Interviewer: A methionine on one of the target's helices stands out at this site, with several binder side chains gathered around it. The target is a YCII-related domain-containing protein from Bacteroidota, possibly just one domain of it, and the binder is a nanobody, numbered sequentially along its chain.

The target sequence is MSEKKHFYLKLVASRPTFAMDMNNEEKAIMQQHVAYWMDLMNQGKVIVFGPVFDPNGAFGVGIVEASSEEEVKTLIDNDPASKINHYEVYPMKAVLPAK

The starting nanobody is QVQLVESGGGSVQAGGSLRLSCAASGRTSSIVLMAWFRQAPGKERENVAVILWDGGRTYYAESVKGRFTISRDNAKNTVYLQMNSLKPEDTAVYYCAALAEGSGYNPLKPYESYWGQGTQVTVSS

Structure prediction before any mutation:
């Protein structure tokens, strides 16, 4: 079994005003994007995800568990949002709450 | 649902001042930020200023820094844009916008945007 690692994923909008002025096609893609991340979370691959409301431009964040950077690239490539927005990816060490 | 109504637009000579107001009603507890945009004839709509509902952090476009001030009155659910030292290039329709958290029963829409109808600002030389 592969050891699970953690990655910080930042979804950078195509323009600073994206969250405010999406057209209908962009809105539909972003709804599919959220459904995709909800499914990943239900599979146990996502620690947390959601929008960050930065006044300089809102962006998305996801923290994932994955075995490799290649697995993360596959997750990103399958995200409908990658058609219109851009991911930045960083490896990280996660400190998680005790159970 | 959020409804936004702008007021305070009008005509003024260069160097003058105007104060725009945007009153929010409806699901106002869901608002996370409010913003002013403007659109001049033949130009794309541009962001002018943003204010976070919590904490009050602000953003201004470079073209208006030092001249315009965004502020809020939480008791009235109202946001203001104080426009000083107005220039002819500030002539535009000004729009109020809000970004609000989506309702909990539709998790596929974590936020929504709402827009006012706009108010005309005309600055003559």
């Amino acid at each position: 079994m592969s050891e699970k690692k953690h990655f910080y994923l930042k979804l950078v909008a195509s323009r600073p005003t994206f969250a405010m002025d999406m057209n209908n096609e962009e809105k539909a893609i972003m709804q599919q994007h959220v459904a995709y991340w909800m499914d990943l979370m239900n599979q146990g691959k996502v620690i947390v995800f959601g929008p960050v409301f930065d006044p300089n431009g809102a962006f998305g964040v996801g923290i994932v568990e994955a075995s490799s950077e290649e697995e993360v690239k596959t997750l990103i490539d399958n995200d409908p949002a990658s058609k219109i927005n851009h991911y930045e990816v960083y490896p990280m060490k996660a400190v998680l709450p005790a159970k | 649902q959020v409804q936004l109504v702008e007021s305070g637009g009008g005509s003024v000579q260069a160097g003058g001042s105007l104060r725009l107001s945007c009153a929010a009603s409806g699901r106002t507890s869901s608002i996370v930020l409010m913003a002013w945009f403007r659109q001049a004839p033949g130009k794309e709509r541009e962001n002018v200023a943003v204010i976070l509902w919590d904490g009050g952090r602000t953003y201004y476009a470079e073209s208006v820094k030092g001249r315009f001030t965004i502020s809020r009155d939480n008791a009235k659910n109202t946001v203001y844009l104080q426009m000083n030292s107005l220039k002819p290039e500030d002539t535009a329709v000004y729009y109020c916008a809000a970004l609000a958290e989506g309702s909990g029963y539709n998790p596929l829409k974590p936020y929504e945007s709402y827009w006012g109808q706009g108010t005309q600002v005309t600055v003559s030389s």

How do they meet?

Designer: Every structure and outcome here comes from computation, and none from an experiment. That methionine is the target's Met20. The nanobody's Leu33, Phe37, Leu99, Ser113 and Trp115 surround it, and the last two hydrogen-bond to its backbone. CDR2 lies against the target's loop at Pro55, while CDR3 reaches from target Phe53 across to the helix carrying Gln31, Val34 and Ala35.

Interviewer: Take the nanobody's leucine 33 to arginine, in CDR1. What happens?

Designer: Predicted affinity decreases sharply. Leucine rests against the target's Met20, whereas with arginine the model cannot place the nanobody reliably. A long, charged side chain probably suits this greasy spot poorly. The starting sequence remains our working design.

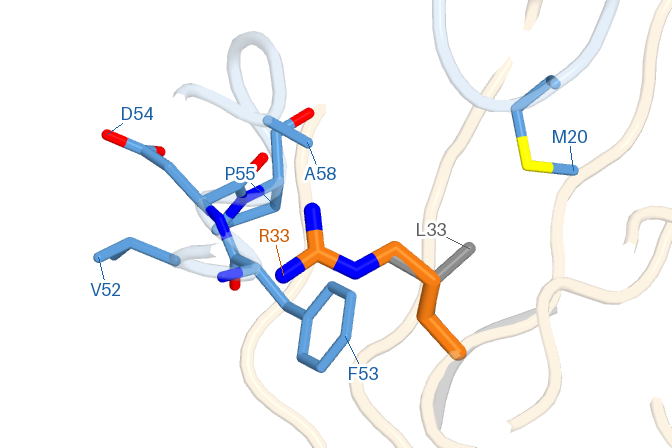
Leucine 33 to arginine, overlaid on the earlier pose near target Met20, Phe53 and Pro55, with the old side chain gray, the new one orange and target residues blue. Each close-up shows one of several predicted models, with close polar atoms joined by dashes; some don't hold up in repeat predictions, and the text doesn't count them.

Interviewer: And leucine 99 to valine, in CDR3?

Designer: That is expected to enhance affinity, and it enters the working design. Valine keeps the contacts with target Met20 and Phe53 while giving up Ala19, and the nanobody's Leu33 now reaches Phe53 too. The shorter side chain may let its neighbors settle closer.

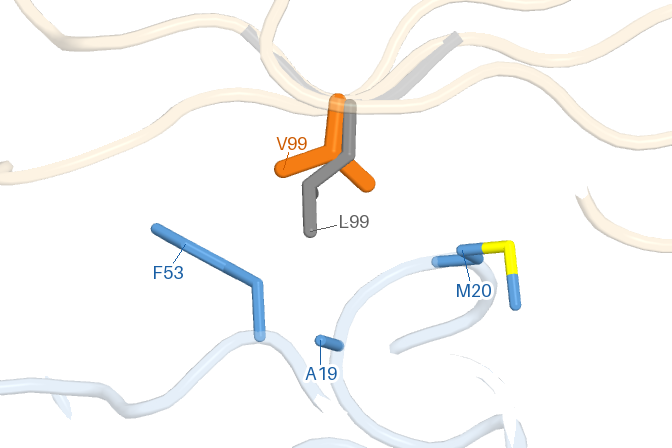
Leucine 99 to valine, with target Ala19, Met20 and Phe53.

Interviewer: What about lysine 109 to asparagine, further along CDR3?

Designer: The design is predicted to bind much worse. Lysine lies along the target's Gln31, which the shorter asparagine only grazes. The nanobody's Leu52 gains target Phe53, but its Tyr111 loses Met22. Lysine's reach seems to matter.

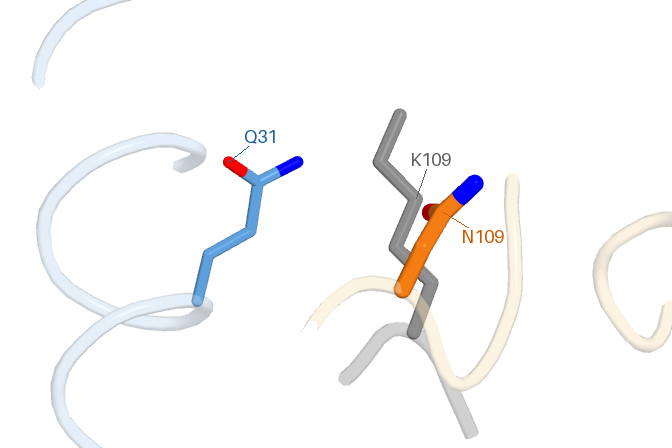
Lysine 109 to asparagine, beside target Gln31.

Interviewer: How does proline 110 to aspartate fare?

Designer: It is expected to be a weaker binder. Proline sits against target Val34, while aspartate merely brushes Gln31. Nearby, the nanobody's Leu108 loses target Ala35, and Tyr111 loses Ala19 and Met22. A carboxylate is probably a poor partner for this nonpolar surface.

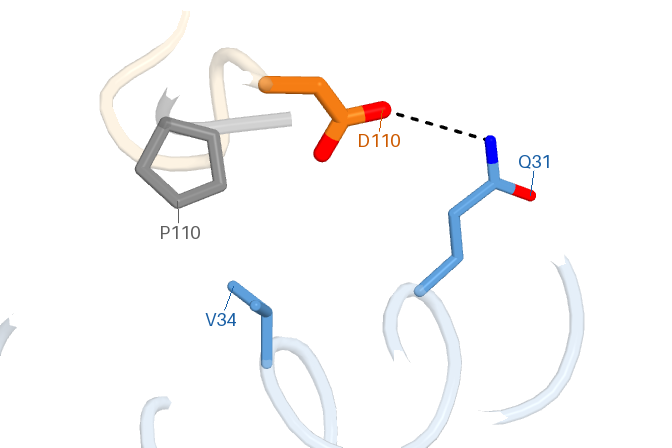
Proline 110 to aspartate, with target Gln31 and Val34.

Interviewer: What does leucine 108 to isoleucine do?

Designer: Predicted affinity decreases. In the working design, leucine touches Val34 and Ala35 on the target helix, and isoleucine trades those for Gln31. The side chains are equally large and similarly greasy, so the lost hydrophobic packing is a plausible cause.

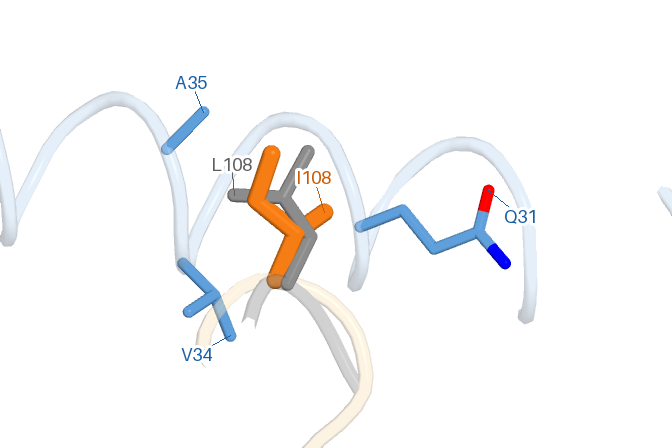
Leucine 108 to isoleucine, with target Gln31, Val34 and Ala35.

Interviewer: And tyrosine 111 to valine?

Designer: By the model, that design is less likely to bind. The tyrosine spans target Ala19, Met22, Pro51 and Phe53, and valine retains only Phe53. Other nanobody residues find new contacts, including Leu108 with target Met38, but apparently these cannot replace the broad aromatic ring.

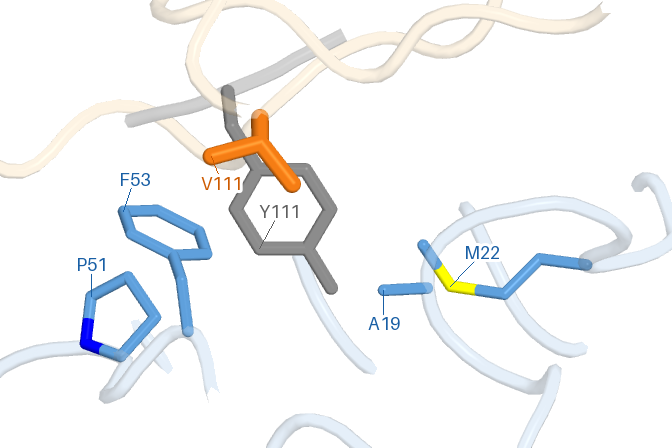
Tyrosine 111 to valine, with target Ala19, Met22, Pro51 and Phe53.

Interviewer: Over in CDR2, what comes of leucine 52 to arginine?

Designer: It is predicted to bind better, so Arg52 joins Val99 in the working design. Like leucine, arginine lies against target Pro55, but it also hydrogen-bonds to the backbone of Phe53. The nanobody's Leu33 gains Pro55, and its Ala35 and Val50 gain Met20. Arginine seems suited here because its stem can pack while its tip finds a polar partner.

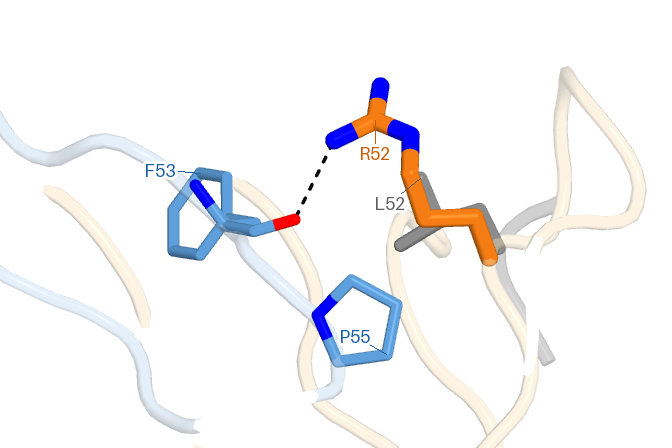
Leucine 52 to arginine, with target Phe53 and Pro55.

Interviewer: From there, what about leucine 33 to lysine?

Designer: This mutation is expected to reduce affinity greatly. Leu33 now touches target Met20, Phe53 and Pro55, and with lysine no dependable binding arrangement emerges. Together with the arginine result, that suggests this hydrophobic cluster resists a long, positive side chain.

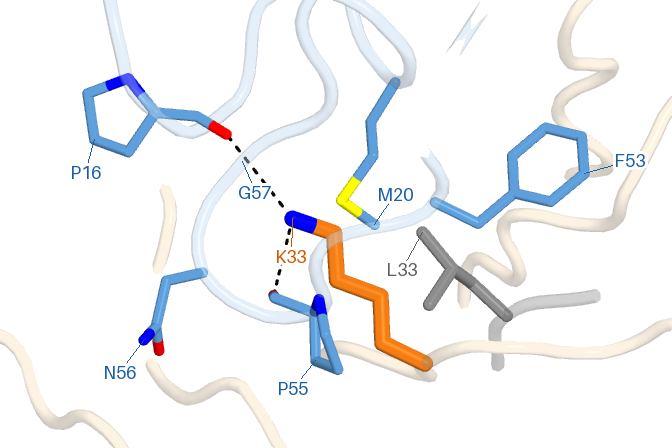
Leucine 33 to lysine, near target Met20, Phe53 and Pro55.

Interviewer: And lysine 109 to glycine?

Designer: We expect a far weaker binder. The contact with target Gln31 gives way to a glancing touch on Val34. The nanobody's Leu108 loses target Gln31 and Ala35, and Val99 swaps Phe53 for Ala19. Glycine, like asparagine, lacks lysine's reach, and it may also loosen the loop.

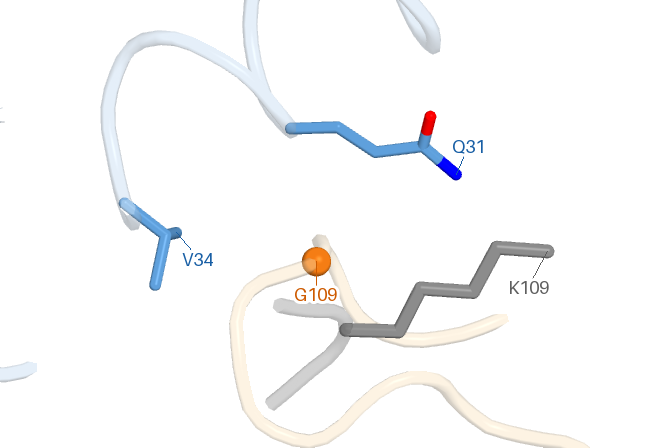
Lysine 109 to glycine, with target Gln31 and Val34.

Interviewer: What happens with serine 113 to asparagine, near the end of CDR3?

Designer: It is predicted to bind worse. Asparagine preserves serine's packing and backbone hydrogen bond at target Met20, and even adds a bond to the backbone of Ala19. However, the nanobody's Trp115 stops packing against Met20. The larger side chain may crowd that corner, costing more than the extra bond returns.

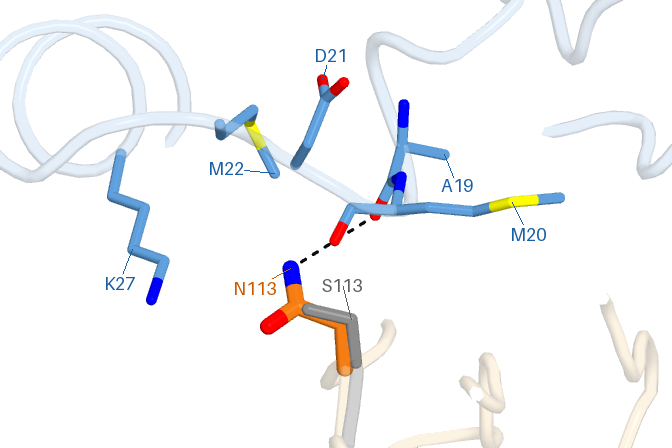
Serine 113 to asparagine, with target Ala19 and Met20.

Interviewer: How does tyrosine 111 to valine behave with Arg52 present?

Designer: Predicted affinity decreases steeply. Again valine holds only target Phe53, abandoning Ala19, Met22 and Pro51. This time Arg52 also loses its hydrogen bond, and both Leu108 and Lys109 come away from target Gln31. The tyrosine appears to support contacts well beyond its own.

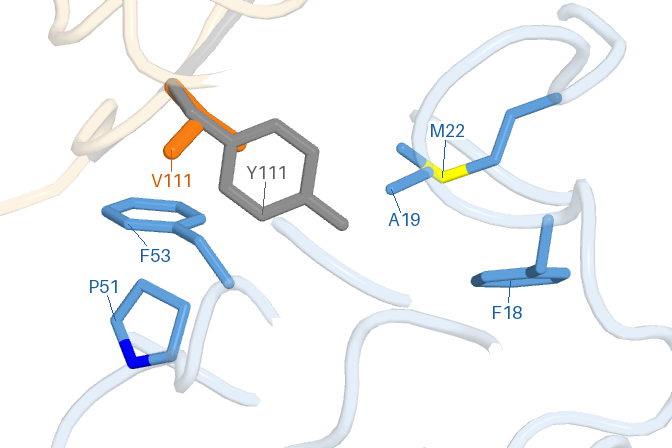
Tyrosine 111 to valine in the Arg52 design, with target Ala19, Met22, Pro51 and Phe53.

Interviewer: And lysine 109 to asparagine on that same background?

Designer: The model makes it far less likely to bind. Where lysine rests on target Gln31, asparagine leaves the whole complex without a trustworthy placement. Shortening the side chain may contribute, though so modest a contact hardly explains so large an effect.

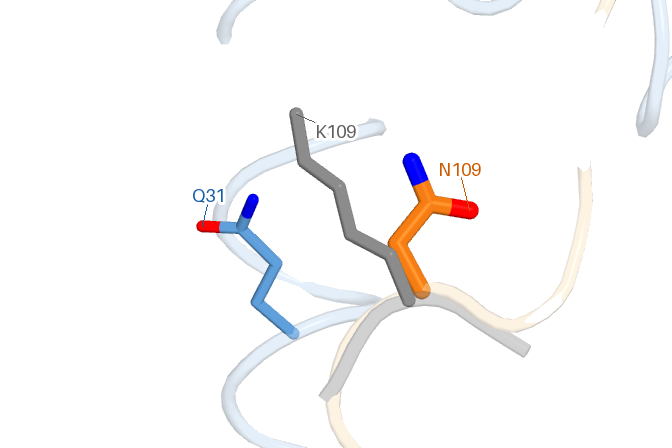
Lysine 109 to asparagine in the Arg52 design, near target Gln31.

Interviewer: What about valine 99 to methionine?

Designer: That is expected to reduce affinity severely. Valine fits against target Met20 and Phe53, while methionine yields no convincing complex. Since valine also outperforms leucine, I infer that space is limited here and being hydrophobic is not enough.

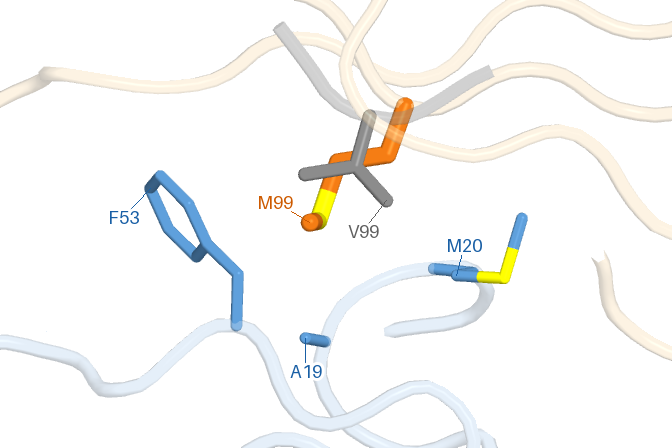
Valine 99 to methionine, near target Ala19, Met20 and Phe53.

Interviewer: And glutamate 101 to tryptophan, also in CDR3?

Designer: The design is expected to be a weaker binder. Glutamate scarcely meets target Phe53, whereas tryptophan packs against it, and the nanobody's Arg57 gains a salt bridge with target Asp54. But Arg52 loses its hydrogen bond to the Phe53 backbone, which may outweigh those gains.

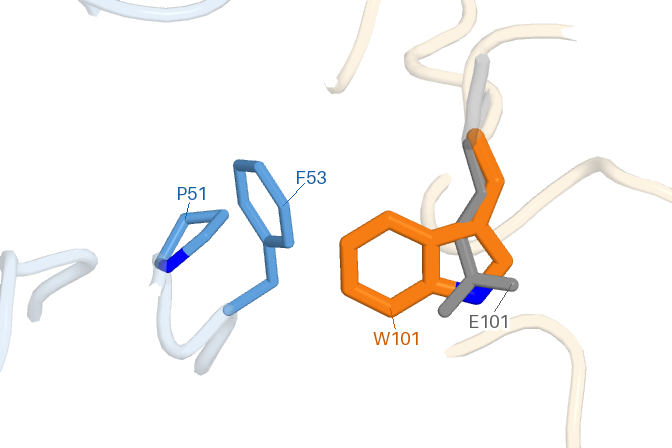
Glutamate 101 to tryptophan, with target Pro51 and Phe53.

Interviewer: What does proline 110 to leucine give?

Designer: Predicted affinity increases, and Leu110 is carried into the working design. Leucine keeps proline's contact with target Val34 and extends to Pro51, on a strand. Alongside the aspartate result, this suggests a nonpolar patch with room for a larger hydrophobic group.

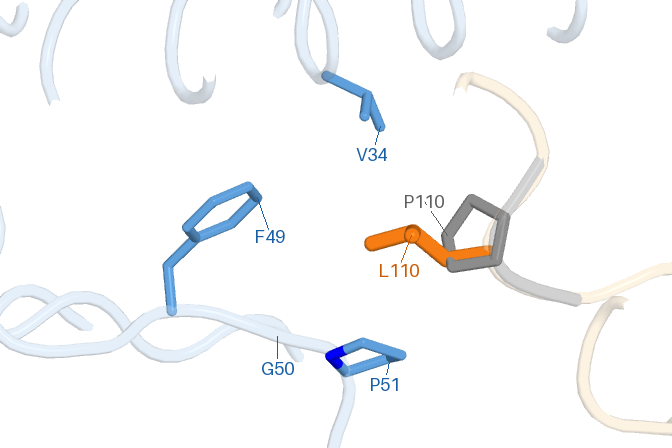
Proline 110 to leucine, with target Val34, Phe49 and Pro51.

Interviewer: With that in place, how about leucine 108 to valine?

Designer: Predicted affinity is essentially unchanged, so leucine stays. Both side chains touch target Gln31, Val34 and Ala35. Valine branches near the backbone just as isoleucine does, so branching alone cannot explain the isoleucine result. Staying in contact with Val34 and Ala35 fits the pattern better.

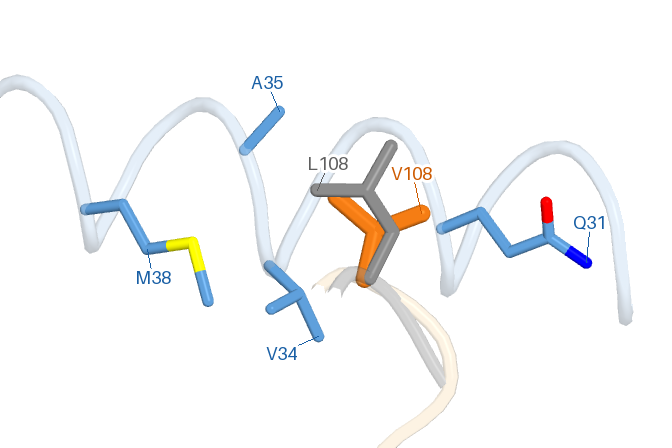
Leucine 108 to valine, with target Gln31, Val34 and Ala35.

Interviewer: And leucine 108 to tyrosine?

Designer: It is predicted to bind about equally well, and the working design keeps leucine. Tyrosine covers the same target residues, Gln31, Val34 and Ala35, and adds Met38 without evident benefit. This position seems to accept quite different sizes.

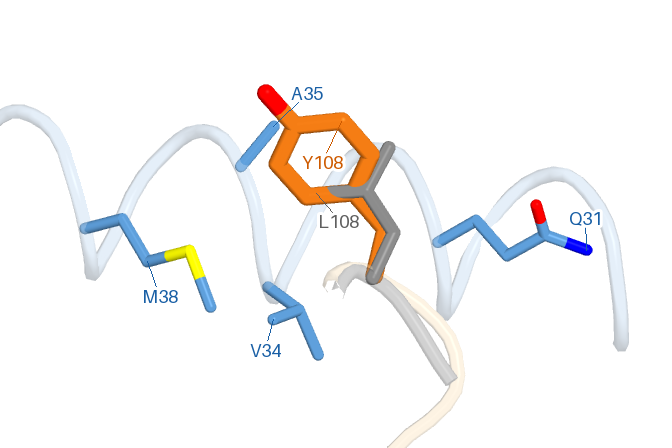
Leucine 108 to tyrosine, with target Gln31, Val34, Ala35 and Met38.

Interviewer: Which design comes out best overall?

Designer: The one combining leucine 99 to valine, leucine 52 to arginine and proline 110 to leucine. It is predicted to bind far better than the starting nanobody, and its interface is modelled with confidence.

Its sequence is QVQLVESGGGSVQAGGSLRLSCAASGRTSSIVLMAWFRQAPGKERENVAVIRWDGGRTYYAESVKGRFTISRDNAKNTVYLQMNSLKPEDTAVYYCAAVAEGSGYNPLKLYESYWGQGTQVTVSS

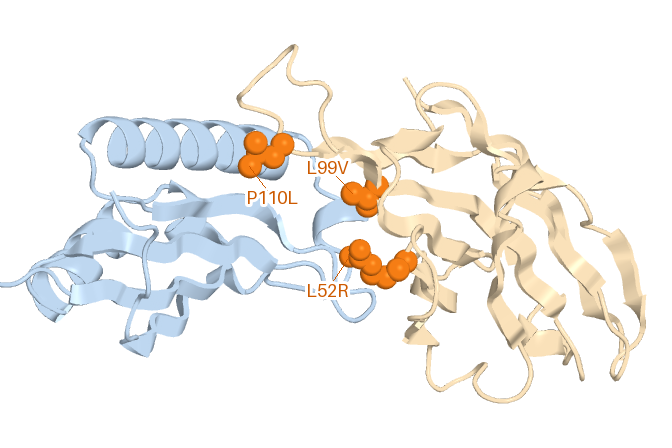
The whole final complex, with the target pale blue, the nanobody pale orange and the side chains that differ from the start as orange spheres.

Interviewer: So what does this target want from a binder?

Designer: The predictions favor close hydrophobic packing around the target's Met20, Phe53 and Pro55, supported by hydrogen bonds to its backbone. On the nanobody, that means leucine at 33, a compact valine at 99 and a small serine at 113, with Trp115 against Met20. Arginine at 52 supplies both packing and a bond to the Phe53 backbone.

Across CDR3, they favor tyrosine's broad ring at 111, lysine at 109 beside target Gln31, and leucine at 110 bridging target Val34 and Pro51. Position 108 accepts leucine, valine or tyrosine, each of which keeps hold of target Val34 and Ala35.

They weigh against positive charge at 33, aspartate at 110, longer side chains at 99 and shorter ones at 109 or 111. They also caution against adding a contact at the expense of an existing one, as asparagine at 113 and tryptophan at 101 do.